Designing a minibinder against a Pseudomonas syringae relaxase

How can a small helical protein grip a surface that mixes positive charges, hydrophobic side chains and exposed backbone? Each calls for different chemistry, and any polar group that gives up its water needs a partner in return. This is the problem posed by a site of strands, loops and helices on a relaxase/mobilization nuclease domain-containing protein from the Pseudomonas syringae group.

The target sequence is: MIIKEVPRIKPNTKNLAKYVLAKAERISGNIPINMSNIQESAGEIQNSFNSRLTAKQKSNEMHYIVSFEEQHQEITDDKLLLLGNELVKKHFGDNRNFLIAVHRDTKNPHLHLVMENRDFDNKPFYKKDNYRGLESLAQTLEKKILAKK

The starting binder, 86 residues long, is: MSERERAIYEILSRLDEELIRFGERLGLDELVAIAYSLAAQIDDEEILRELRRKLEERARRSTDPEERRAYEEMARAVEEARRARQ

Predicted complex (target, then binder):
């Protein structure tokens, strides 16, 4: 299992949300989504995320991709979403708006994690040794959730 | 360097870096997802057209078949992201 942050070069929360939702096999998170109107839902996600922007920020989004390997092709969407929810809760914190999507449009499944940078207390996400901590948690969760088969 | 040129350079540099790591930890699926996700940030169609052309050029220059395919698939992802905005 490999986790990568997608850098914010010219962030556009609406376009990111449209993409992530349009290709999703399944979704999870704490954001209301109407899959019958993805364009409206993506607009509402952008408005919600932008409501926490400060004058110094270009966007309030974080975007991570969680990629699974060939041995995990047959893992259920329920287990992938469980793993994604645990990553968000334990590493990023769920005191923020977040969306998790399962994509299977490539050979191996992957998750998109789309999260607010500023939480509900308006605190930006910060974690010392963020990438190393995220990898360690991911390995633990992989053993607990995916290896049971 | 113009704003457009800078955005193209930053995206290409990141995709080249991810491709270098391809044989270590990333597969083709991850490269495609990253390429699409970076392209989805862009609202300027000319940036996306130029990005596609530069990725296709990298594919043509590649002597490694796996590298060539990776650039081709990234170029397709960028084009798909561009069309999805219309």
């Amino acid at each position: 299992m490999i986790i990568k942050e997608v850098p914010r070069i010219k962030p556009n929360t609406k376009n990111l949300a449209k993409y992530v939702l349009a290709k999703a096999e399944r979704i999870s998170g704490n954001i209301p989504i109407n899959m019958s109107n993805i364009q409206e839902s993506a607009g509402e996600i952008q408005n919600s995320f932008n409501s926490r922007l400060t004058a110094k920020q270009k966007s309030n989004e974080m975007h991570y991709i969680v990629s699974f390997e060939e041995q995990h092709q047959e893992i259920t969407d329920d287990k992938l979403l469980l793993l994604g929810n645990e990553l968000v809760k334990k590493h990023f914190g769920d005191n923020r708006n977040f969306l998790i999507a399962v994509h299977r449009d490539t050979k191996n499944p992957h998750l998109h994690l789309v999260m607010e940078n500023r939480d509900f207390d308006n605190k930006p996400f910060y974690k010392k040794d963020n990438y190393r901590g995220l990898e360690s948690l991911a390995q633990t969760l992989e053993k607990k959730i995916l290896a049971k088969k | 360097m113009s704003e457009r040129e800078r955005a193209i350079y930053e995206i290409l540099s990141r995709l080249d870096e991810e491709l270098i790591r391809f044989g270590e930890r990333l597969g083709l699926d991850e490269l495609v997802a990253i390429a699409y996700s970076l392209a989805a940030q862009i609202d300027d169609e000319e940036i996306l057209r130029e990005l596609r052309r530069k990725l296709e050029e990298r594919a043509r220059r590649s002597t490694d078949p796996e590298e060539r395919r990776a650039y081709e698939e990234m170029a397709r992802a960028v084009e798909e992201a561009r069309r999805a905005r219309q």

All structures and outcomes here are computed predictions, untested by experiment. Each candidate makes one substitution in the current lead, the best design so far, and is compared with it.

What happens if we change the binder's glutamate 18 to arginine, in the first helix? Predicted affinity is lower. Glu18 forms a salt bridge with the target's Lys4, and reversing its charge probably turns attraction into repulsion, although the candidate cannot be placed reliably enough to tell.

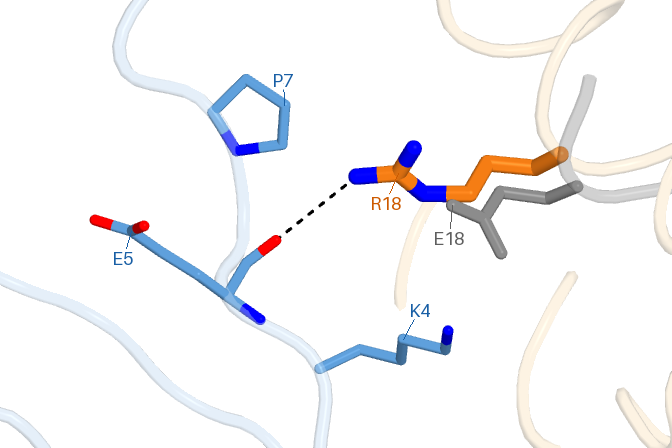
Glutamate 18 to arginine near Lys4, Glu5 and Pro7, with the old side chain gray, the new one orange and these target residues blue. Each close-up shows one of several predicted models, with close polar atoms joined by dashes; the description keeps to bonds found in a majority of the models.

What about aspartate 29 to asparagine, in the second helix? The substitution is predicted to be harmless, but brings no gain. Asp29 hydrogen bonds to the backbone of the target's Lys107 and Asn108. Asn29 still bonds to Asn108, so a neutral polar group seems sufficient.

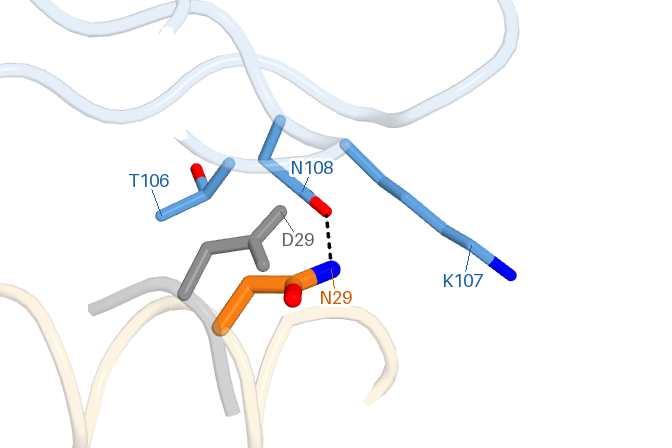
Aspartate 29 to asparagine beside the target's Thr106, Lys107 and Asn108.

How does alanine 7 to glutamate fare in the first helix? Predicted affinity hardly moves, and the starting design stays. Ala7 only grazes the target's Lys10, whereas Glu7 forms a salt bridge with it. However, the binder's Arg14 loses its hydrogen bond to the target's Glu5 backbone, which may cancel the benefit.

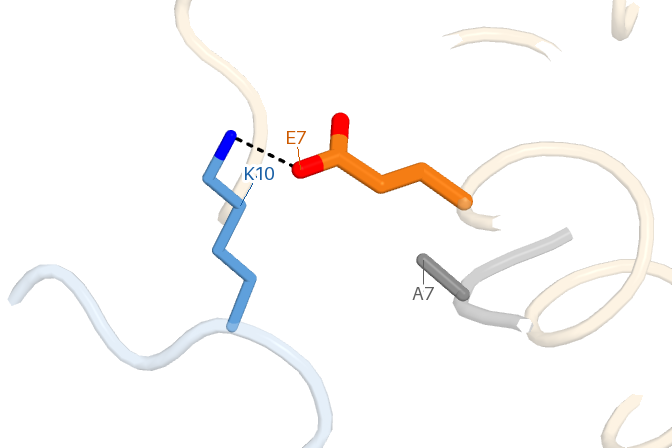
Alanine 7 to glutamate beside the target's Lys10.

Suppose we change alanine 33 to valine, in the second helix? The modelled interface improves greatly, and this becomes the current lead. Ala33 rests against the target's His110, while Val33 reaches Ile65 as well. The added methyl groups probably fill spare room against the strands, outweighing a lost salt bridge between binder Glu80 and target Lys23.

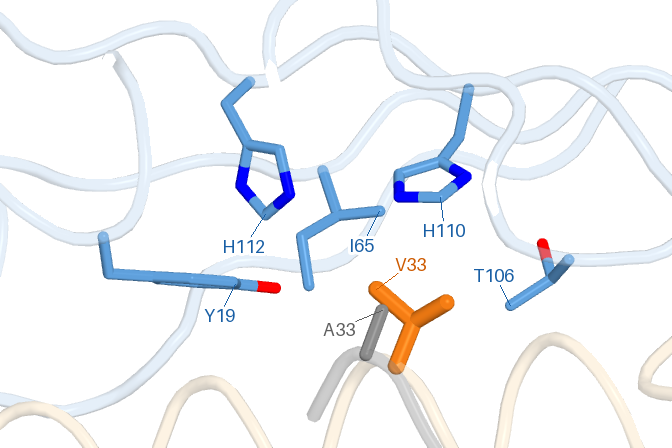
Alanine 33 to valine among the target's Tyr19, Ile65, His110 and His112.

Further along that helix, what does glutamine 41 to tyrosine do? It is predicted to be very harmful. Gln41 hydrogen bonds to the target's backbone at Pro7, Ile9 and Lys10. Tyrosine trades those bonds for contact with Val6, Pro11 and Leu16, apparently a poor exchange.

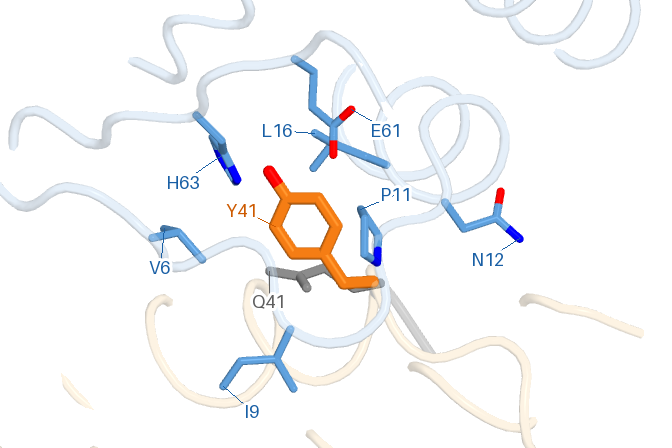
Glutamine 41 to tyrosine near the target's Val6, Pro11 and Leu16.

Does leucine 26 to valine matter, in the loop between these helices? The modelled interface is about as good as before, so leucine stays. Leu26 lies against the target's Ile2, while the shorter valine just brushes Ile2 and Lys4, suggesting that this contact contributes little.

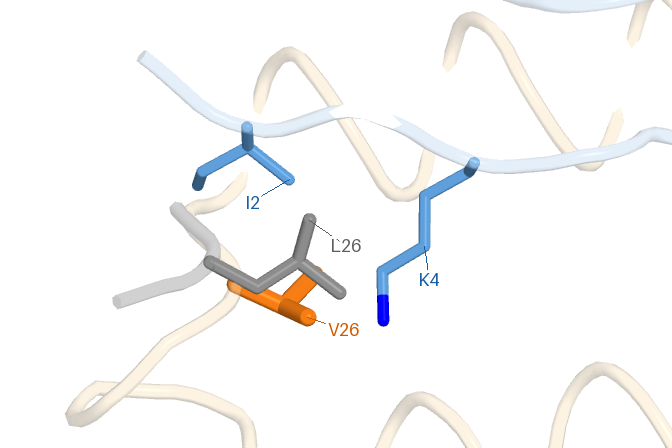
Leucine 26 to valine beside the target's Ile2 and Lys4.

And glutamate 10 to glutamine, in the first helix? Predicted affinity is essentially unchanged, and the substitution is set aside. Both side chains lean on the target's Ile9, a contact that presumably needs no charge.

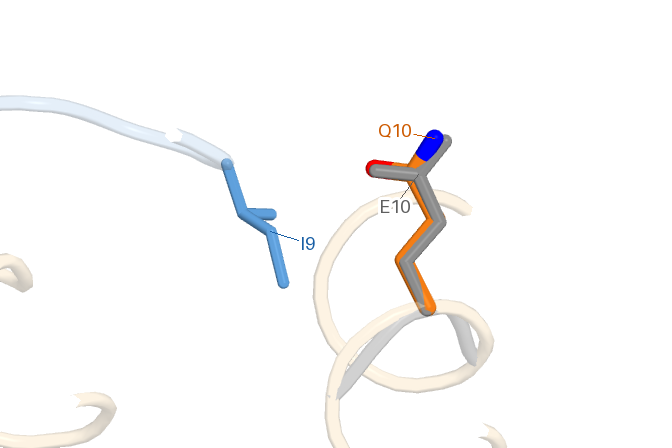
Glutamate 10 to glutamine beside the target's Ile9.

What follows from arginine 21 to glutamate, in the same helix? This is predicted to be helpful, and it joins Val33 in the current lead. Arg21 holds a positive charge near the target's Lys4, whereas Glu21 forms a salt bridge with it. Replacing repulsion with attraction is the likely benefit.

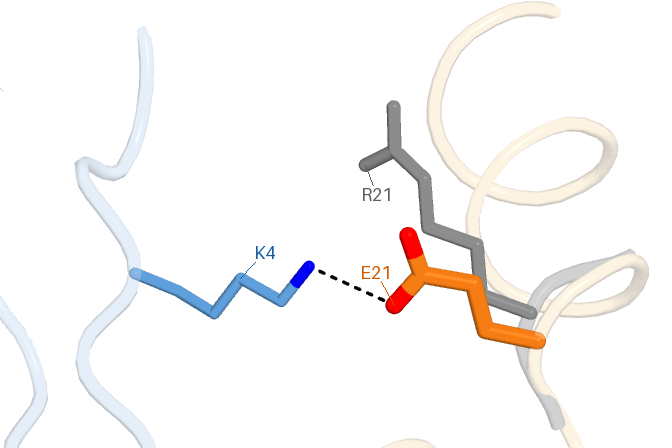
Arginine 21 to glutamate beside the target's Lys4.

With Glu21 in place, how does glutamine 41 to tyrosine fare? Predicted affinity is again far lower. Tyr41 touches the target's Val6 and Leu16 and hydrogen bonds to His63, while its backbone bonds to Asn15. These contacts seem unable to replace glutamine's hold on the loop backbone.

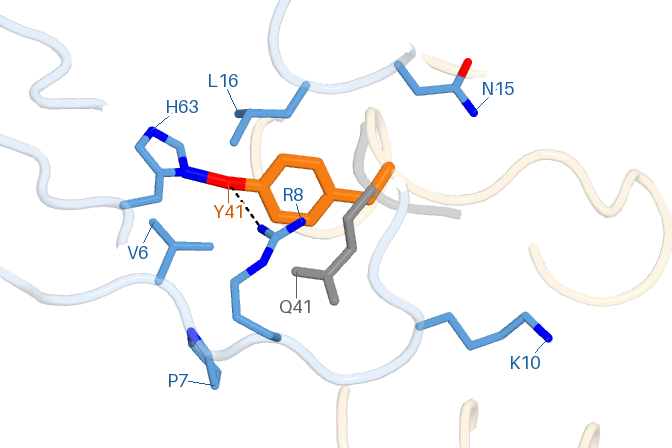
Glutamine 41 to tyrosine among the target's Val6, Asn15, Leu16 and His63.

What of leucine 38 to phenylalanine, in the second helix? The modelled interface deteriorates. Leucine meets the target's Val6 and Pro7, while the ring meets Pro7 and Ile9. The binder's Arg14, Ser37 and Gln41 all lose hydrogen bonding to the target, so the extra bulk may disturb the surrounding fit.

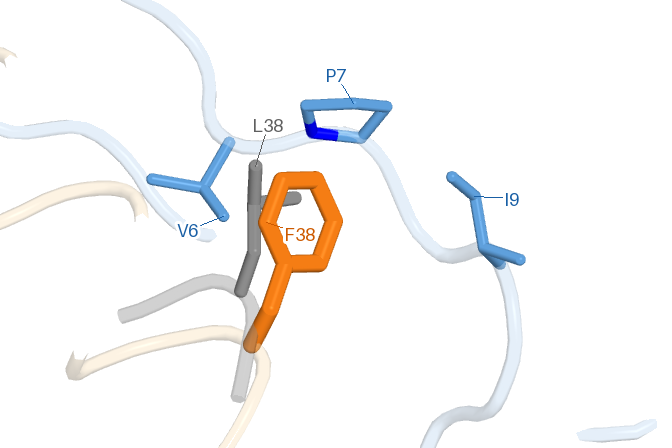
Leucine 38 to phenylalanine near the target's Val6, Pro7 and Ile9.

How does the first helix take isoleucine 11 to glutamate? Predicted affinity falls sharply. Either residue touches the target's Ile9, but a carboxylate is probably costly against that hydrocarbon. Other contacts also go, including the salt bridge from binder Glu21 to target Lys4.

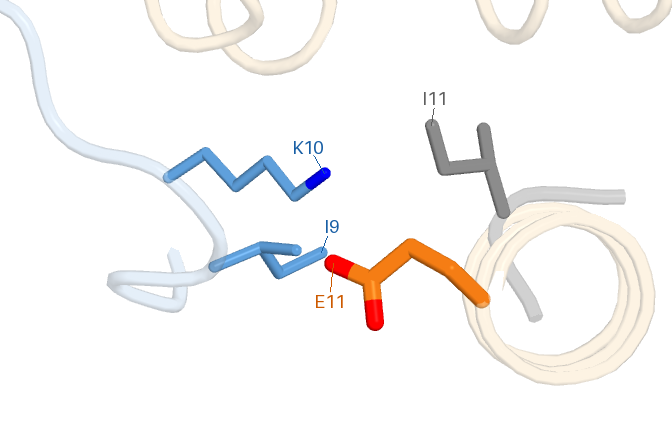
Isoleucine 11 to glutamate near the target's Ile9 and Lys10, with the old binder laid onto the new pose.

What if we change alanine 40 to methionine, in the second helix? The predicted effect is neutral, so alanine remains. Both residues sit against the target's Tyr19, and the longer chain finds no additional partner.

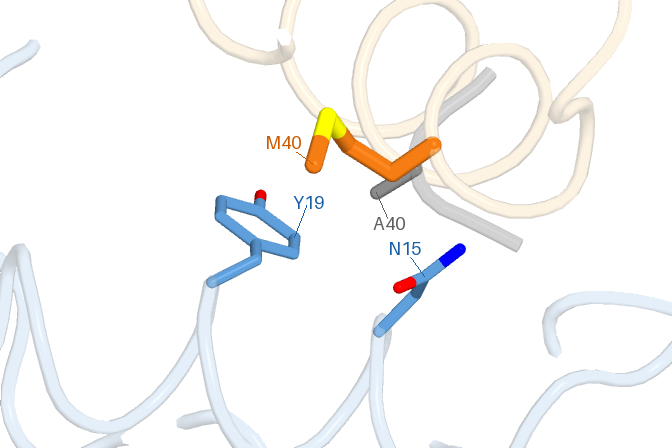
Alanine 40 to methionine near the target's Asn15 and Tyr19.

Where does glutamine 41 to leucine take us? The modelled interface deteriorates badly. Leu41 touches the target's Leu16, but its side chain cannot hydrogen bond to the loop. Since leucine is close to glutamine in size, the missing amide explains the results here better than bulk alone does.

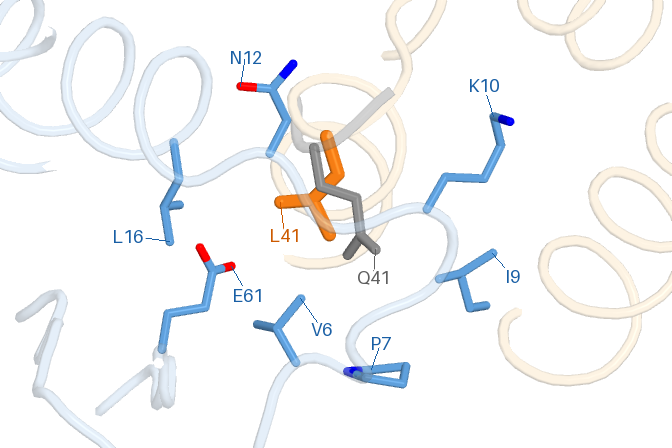
Glutamine 41 to leucine near the target's Pro7, Ile9, Lys10 and Leu16.

And leucine 38 to glutamine? Predicted affinity is higher, and this candidate becomes the current lead. Gln38 gives up the target's Val6 but keeps contact with Pro7 and hydrogen bonds to its backbone, a plausible source of the gain. Contacts shift elsewhere too: binder Glu10 gains a salt bridge with target Lys10, while binder Arg14 loses its bond to target Glu5 and approaches the like charge of Lys4.

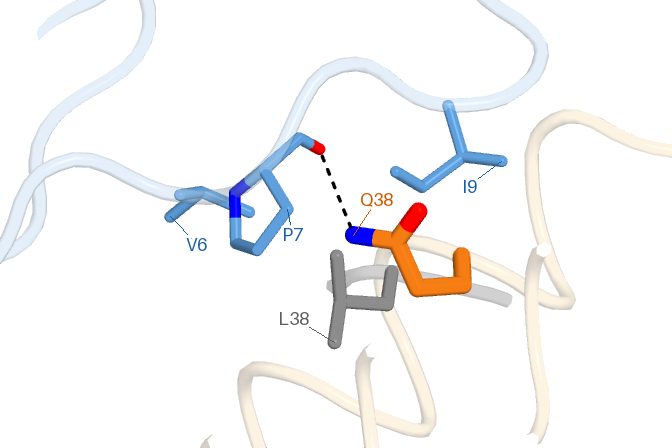
Leucine 38 to glutamine near the target's Val6, Pro7 and Ile9.

With Gln38 nearby, what comes of glutamine 41 to tyrosine? Once more it is predicted to be very harmful. In the current lead, Gln41 hydrogen bonds to the target's Asn12 backbone, touches Leu16 and bonds to Asn15 through its own backbone. The candidate has no dependable pose, so tyrosine's contacts cannot explain the loss.

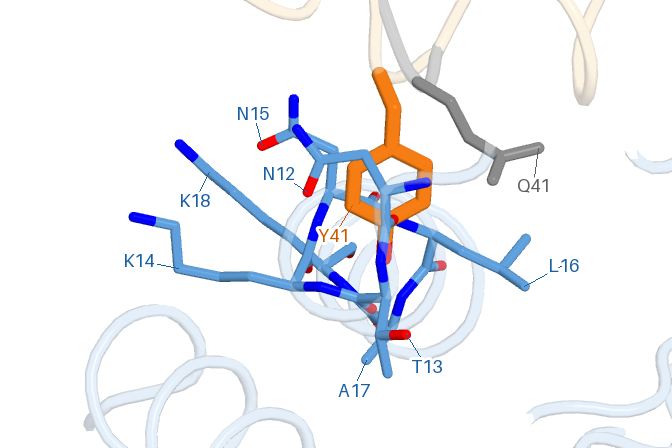
Glutamine 41 to tyrosine near the target's Asn12, Asn15 and Leu16, with the candidate laid onto the earlier design's pose.

What does glutamate 30 to leucine do in the second helix? It lowers predicted affinity. Glu30 lies against the target's Ile2, Ile65 and Ser67 and hydrogen bonds to the serine. Leucine keeps these neighbours and adds Lys4, but forfeits the bond, which seems to matter more.

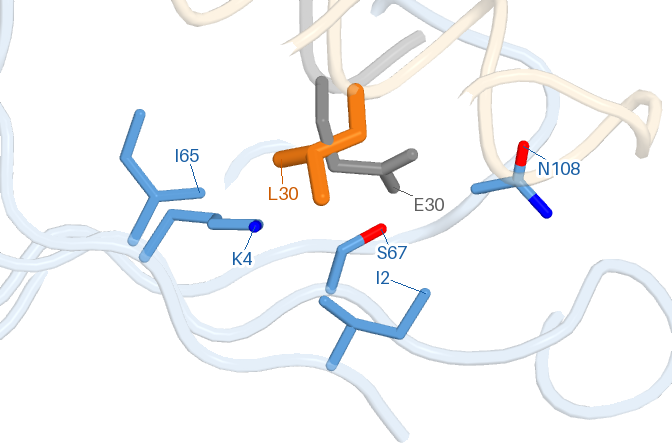
Glutamate 30 to leucine among the target's Ile2, Lys4, Ile65 and Ser67.

How does the connecting loop respond to glycine 27 to isoleucine? The modelled interface deteriorates severely. Gly27 scarcely reaches the target's Ile2, whereas isoleucine presses against Ile2 and Glu69. Added contact does not explain the loss, but the loop may need backbone angles that glycine adopts easily and isoleucine resists.

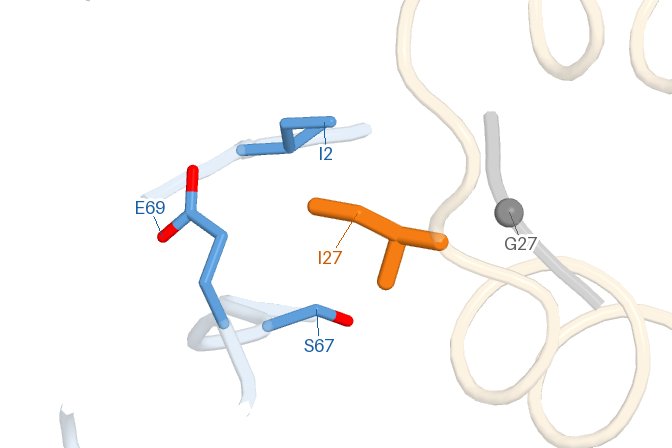
Glycine 27 to isoleucine near the target's Ile2, Ser67 and Glu69.

The best design overall combines alanine 33 to valine, arginine 21 to glutamate and leucine 38 to glutamine. Its interface is modelled with confidence, and its predicted affinity is far higher than at the start.

Its sequence is: MSERERAIYEILSRLDEELIEFGERLGLDELVVIAYSQAAQIDDEEILRELRRKLEERARRSTDPEERRAYEEMARAVEEARRARQ

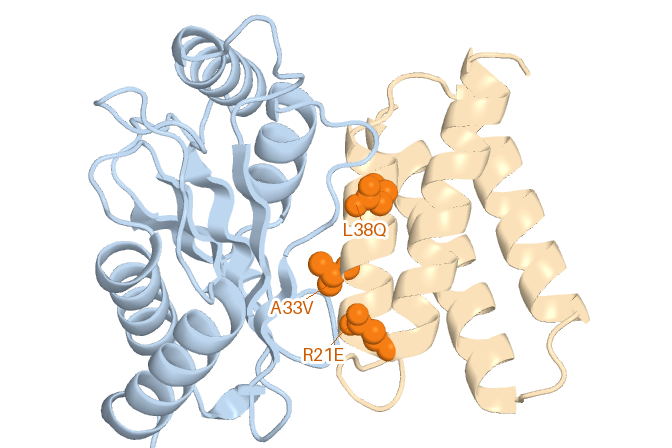
The final complex, with the target pale blue, the binder pale orange and the substituted side chains as orange spheres.

What, then, does this target want? Along the binder's first helix, the predictions favor glutamates at 18 and 21 facing the target's Lys4, and a hydrophobic residue at 11 against its Ile9. Along the second, they favor valine at 33 against the target's Ile65 and His110, a hydrogen bond partner at 30 for its Ser67, and glutamines at 38 and 41 to engage its loop backbone. Binder positions 7, 10, 26, 29 and 40 tolerate the substitutions tried, without predicted gain.

The predictions disfavor positive charge at binder positions 18 and 21, a carboxylate at 11, a bulky branched replacement for Gly27 and an aromatic ring at 38. They also argue against trading the hydrogen bonds at 30, and especially at 41, for hydrophobic contact.